# Nanobody substitutions against Immunity protein 22

The target is Immunity protein 22 from a Chitinophagaceae bacterium.

Target sequence, possibly a single domain: MTQLSAFWLARFDNEQDLINYIEYHHDAAGNATCPFDAALGGHGYDADYLECVYTDPEDLVHETGDFSYAEHFGAALQEKVQAIGGEWNTLLMLTARKGAYNDFLFGAEPAESPAPHLRFVESFVYEVTEQEDGIN

Starting nanobody, numbered sequentially rather than by an antibody scheme: QVQLVESGGGLVQAGGSLRLSCAASGFTIIVQPMYWYRQAPGKEREWVAAISSGGSRTEYADSVKGRFTISRDNAKNTVYLQMNSLKPEDTAVYYCYVKRRGGYWGQGTQVTVSA

All structures and binding effects here are a model's predictions, not measurements.

## CDR2 around target D48

The first mutant changes G to H at binder position 55 in CDR2, where the backbone hydrogen-bonds to target D48. With this substitution, the predicted complex seems far more loosely bound. No reliable pose emerges. The loop may need glycine's flexibility or small size to fit around the aspartate.

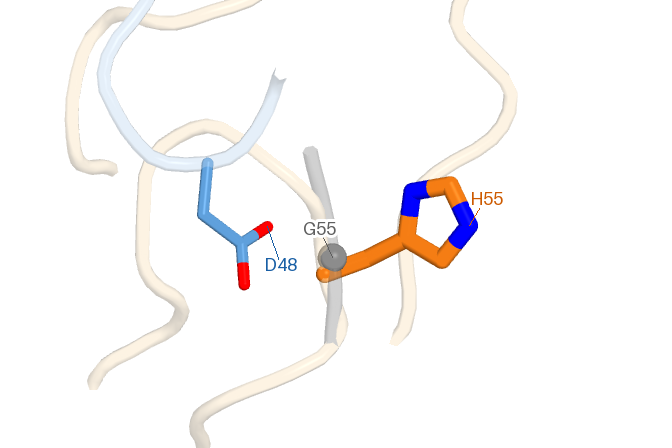
G55H laid onto the earlier pose near target D48, with the old side chain gray, the new one orange and target residues blue. Dashes in these pictures mark polar contacts in a single prediction; the discussion ignores those that don't recur across predictions.

Next come S to G at position 52 and G to R at 55, both residues that hydrogen-bond to target D48. The binder is predicted to hold the target much less tightly, and the model cannot place it with confidence. Losing the serine hydroxyl or the glycine at 55 could each be responsible.

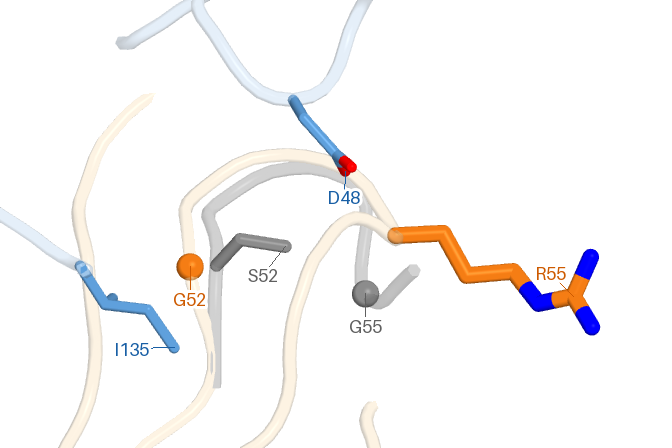
S52G and G55R laid onto the earlier pose near target D48 and I135.

## CDR1 and CDR2 along the target's strand

This mutant combines I to T at position 29 with G to Q at 54. In CDR1, I29 lies against target E15, L18, I19 and Y54, while the backbone of binder G54 bonds to target D48. When the pair is introduced, predicted binding declines. T29 hydrogen-bonds to E15 but loses L18 and I19, and Q54 keeps the backbone bond while touching A47 and D48. Lost hydrophobic packing may outweigh the new contacts, though neither substitution is tested alone.

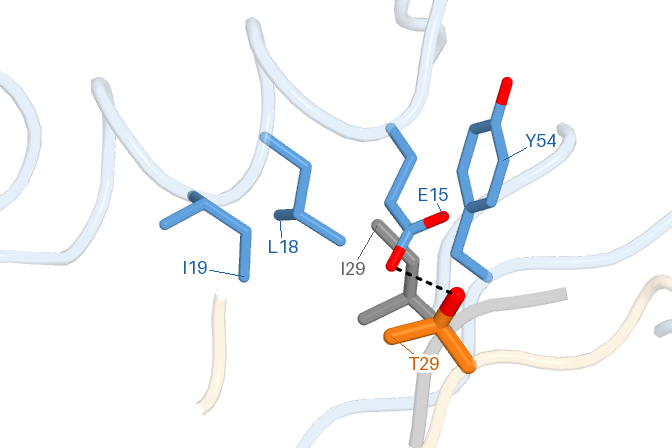
I29T beside target E15, L18, I19 and Y54.

Under evaluation next are T to I at position 28, which hydrogen-bonds to target T55, and S to D at 52, beside target D48. The result is a far looser predicted binder, with no dependable pose. Repulsion between the two aspartates is a plausible cause, but the lost threonine hydroxyl may contribute.

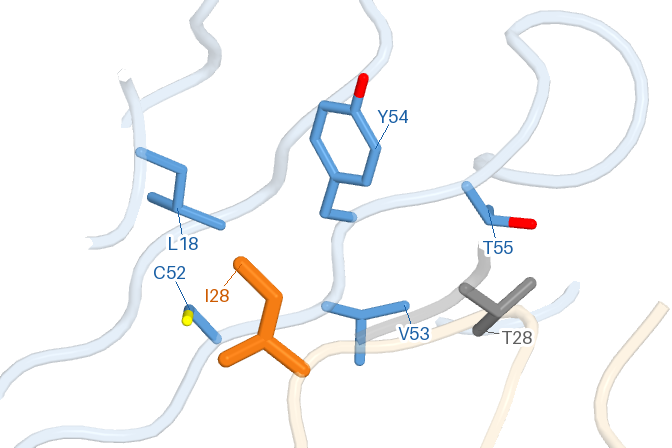
T28I laid onto the earlier pose near target L18 and C52 through T55.

Another mutant changes Q to M at position 32 and S to F at 52. Q32 hydrogen-bonds to target E51 and the D66 backbone, and S52 to target D48. Predicted target engagement improves, and this becomes the best design so far. M32 rests against E51 and D66, and F52 against D48. The pose shifts: binder T28 gives up its bond to T55 for target E15 and I19, while I29 leaves E15 and L18. Nonpolar packing may repay the lost hydrogen bonds, but the gain cannot be assigned to either substitution.

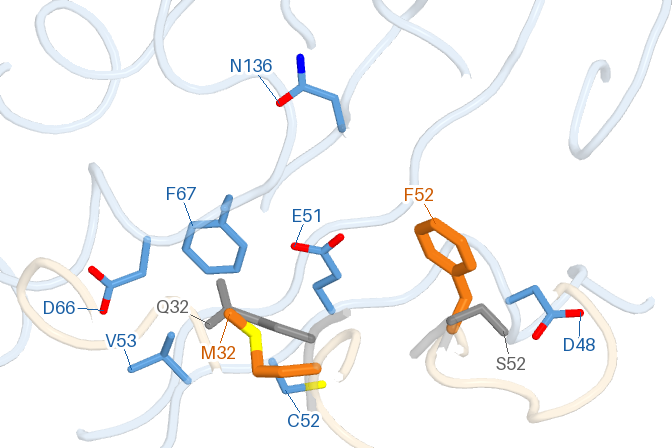
Q32M and S52F among target residues including D48, E51 and D66.

## CDR3, CDR1 and the acidic surface

With M32 and F52 carried forward, R changes to F at position 100 in CDR3, where arginine forms salt bridges with target E63 and D66. The modelled complex seems much more loosely bound. F100 touches V53, E63 and D66, and binder T28 loses E15 and I19. A neutral ring probably cannot replace a positive charge between two carboxylates.

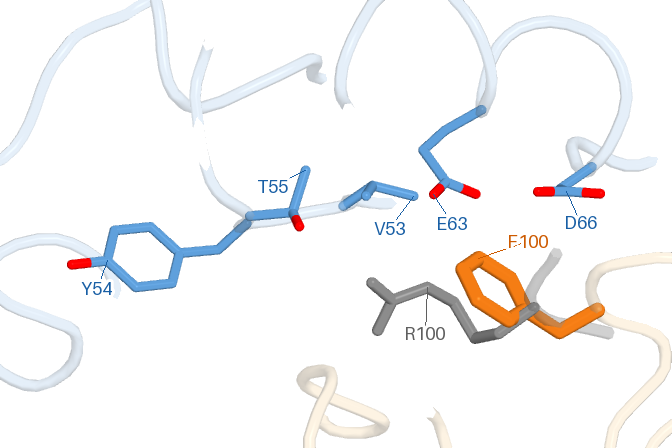
R100F beside target V53, E63 and D66.

The next mutant changes P to I at position 33, against target E51, and S to G at 56, whose backbone bonds to target D48. The binder is expected to bind far less tightly, and its placement becomes uncertain. Both substitutions add backbone freedom, which might unsettle the loops.

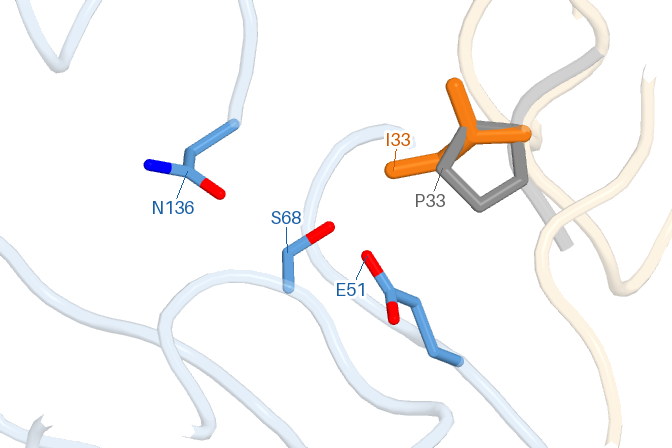
P33I laid onto the earlier pose near target E51, S68 and N136.

In CDR1, F changes to N at position 27 and T to I at 28. F27 only grazes target E15, whereas T28 hydrogen-bonds to it and touches I19. When both are introduced, predicted binding holds roughly steady, and neither is kept. The new residues make only glancing contact in a shifted pose. Binder I29 picks up target E15 and Y54, perhaps offsetting losses at binder positions 28, 30 and 99.

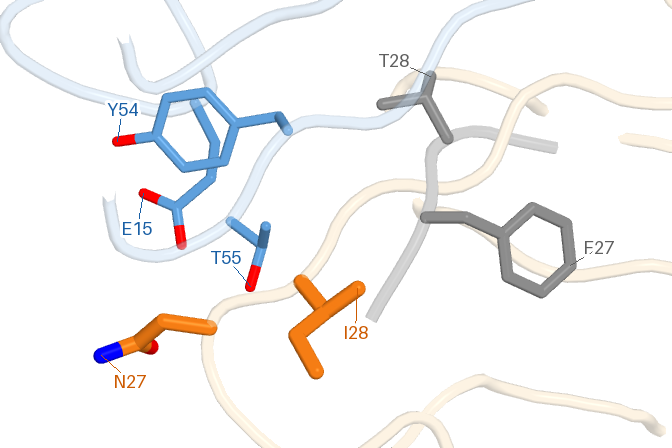
F27N and T28I near target E15, Y54 and T55, with the old binder laid onto the new pose.

Next under evaluation is G to S at position 102, a CDR3 residue that just brushes target D66. The result is a looser predicted binder than the best design so far. S102 makes equally little contact, but binder K99 loses its hydrogen bond to the backbone of target F67. The glycine may help shape the loop.

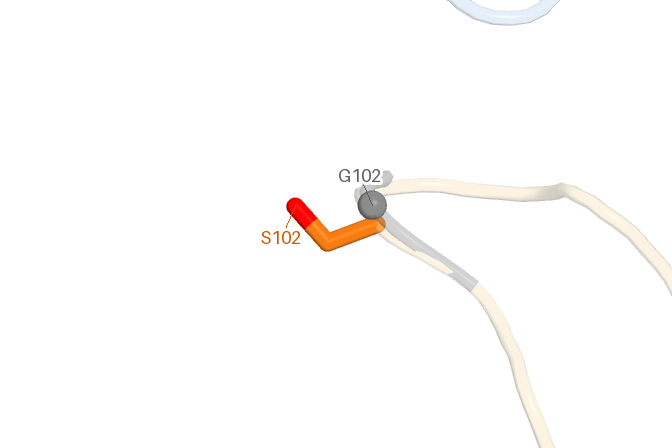
G102S, with no target residue close enough to be drawn.

## The CDR2 and CDR3 contact sites

Here S changes to H at position 53, where serine hydrogen-bonds to the backbone of target L50. Predicted engagement drops sharply, and no trustworthy pose is found. A ring probably cannot reproduce the small hydroxyl's close approach to that backbone.

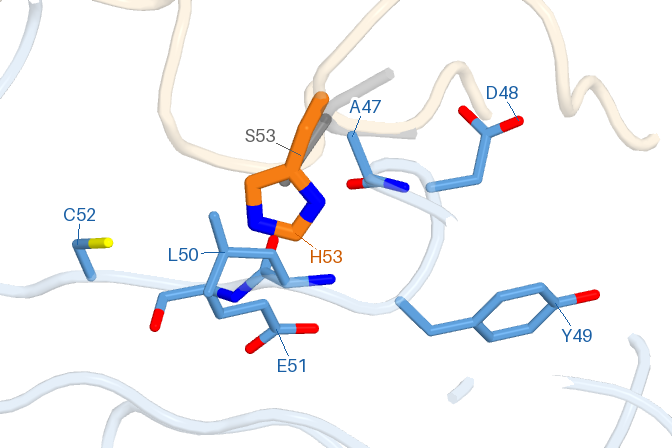
S53H laid onto the earlier pose near target A47 through C52.

The following mutant changes R to K at position 101. The arginine forms salt bridges with target D59 and E63, hydrogen-bonds to T55, and bonds through its backbone to D66. With lysine, the predicted complex seems more tightly bound, making this the best design so far. K101 keeps E63 and D66 but loses T55 and D59, and binder Y35 loses its hydrogen bond to target I135. The positive charge is preserved, but these contacts do not explain the gain.

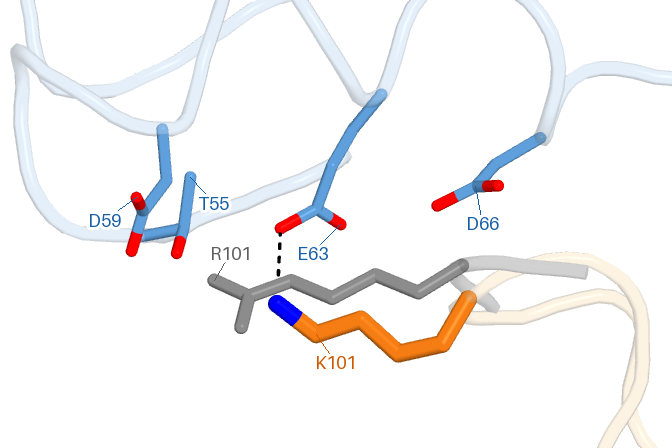
R101K beside target T55, D59, E63 and D66.

On the design carrying K101, I changes to L at position 30 and G to R at 55. I30 sits against target I19 and E23, and the G55 backbone bonds to target D48. The binder is predicted to bind much less tightly. L30 makes only faint contact, and R55 touches D48 without the backbone bond. In the shifted pose, binder V31 pairs with target Y54 instead of C52, while P33 and F52 lose their packing. Replacing G55 is a likely contributor, although L30 may share the cost.

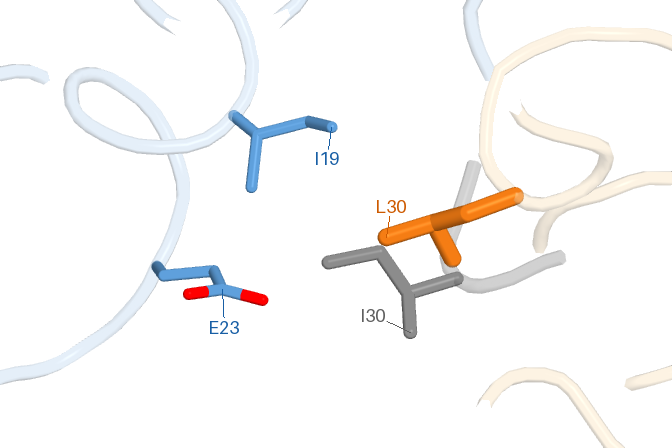
I30L near target I19 and E23.

Another pair is G to Y at position 55, beside target D48, and K to T at 99, which contacts target D66 and hydrogen-bonds to the F67 backbone. When these are introduced, predicted binding falls steeply, leaving no credible pose. Tyrosine may distort CDR2, and threonine lacks lysine's reach and charge. Their effects cannot be separated.

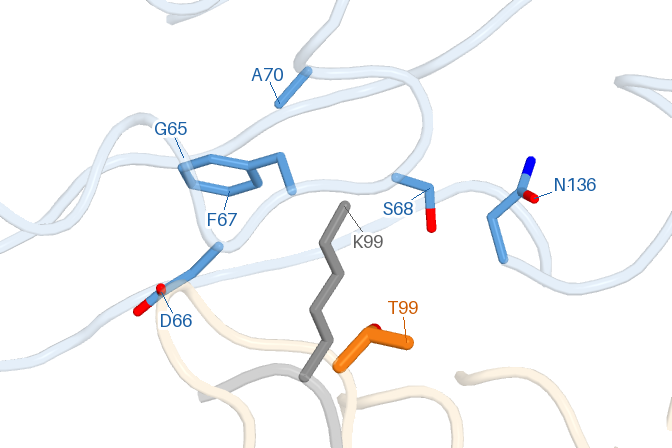
K99T laid onto the earlier pose near target D66, F67 and S68.

Now F changes to W at position 52, against target D48, and S to D at 53, which bonds to the target L50 backbone. The result is a far looser predicted binder that the model cannot dock reliably. Tryptophan may be too large, and aspartate brings negative charge close to target D48 and E51.

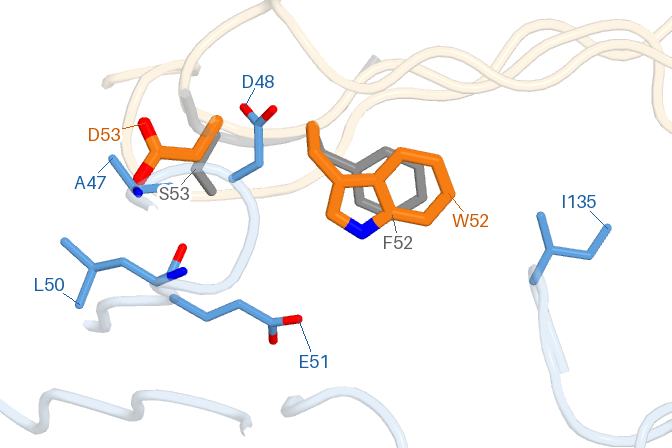
F52W and S53D near target A47, D48, L50, E51 and I135.

Position 53 also changes alone, from S to Y, replacing the partner of the target L50 backbone. Predicted engagement is reduced. Y53 hydrogen-bonds to target E23 instead, and binder V31 gains packing, but T28, G54 and K99 each lose a contact. As with histidine and aspartate, the replacement seems unable to fill serine's role.

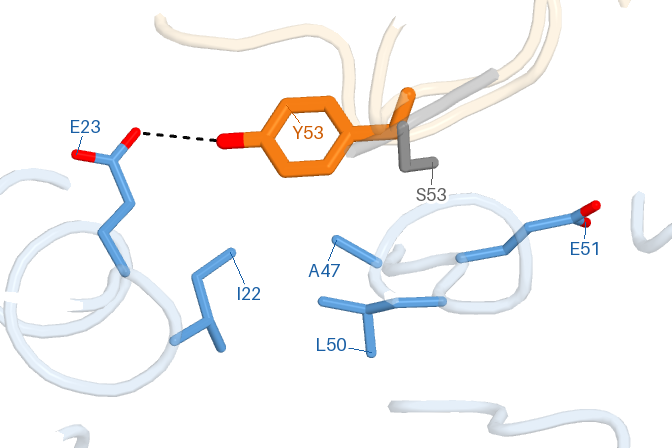
S53Y among target I22, E23, A47, L50 and E51.

## What the target wants

The best design overall carries Q to M at position 32, S to F at 52 and R to K at 101. It is predicted to bind far more tightly than the starting nanobody, with a confidently modelled interface.

Final sequence: QVQLVESGGGLVQAGGSLRLSCAASGFTIIVMPMYWYRQAPGKEREWVAAIFSGGSRTEYADSVKGRFTISRDNAKNTVYLQMNSLKPEDTAVYYCYVKRKGGYWGQGTQVTVSA

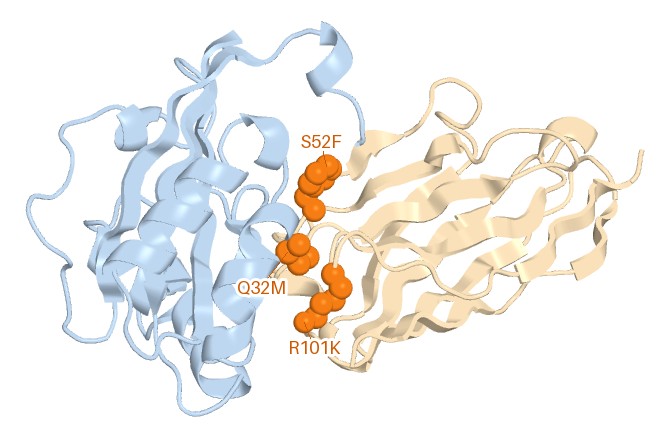
The final complex, with the target pale blue, the binder pale orange and side chains that differ from the start as orange spheres.

At target D48, the predictions favor a CDR2 loop that offers backbone hydrogen bonds from positions 54 to 57. They favor keeping G55, since every mutant replacing it fares much worse, and S53 for the target L50 backbone. Rings at 53 or 55 are best avoided, and aspartate at 52 or 53 appears only in much poorer double mutants.

Across the middle of the site, the predictions favor nonpolar packing from M32 and F52, supported as a pair. Binder V31 pairs with the target C52 backbone, P33 meets E51, and T28 and I30 cover the helix around E15 and I19. Positions 27 and 28 tolerate at least one joint change.

At target E63 and D66, the predictions favor a positively charged CDR3: arginine over phenylalanine at 100 and lysine over arginine at 101, with K99 and G102 left in place.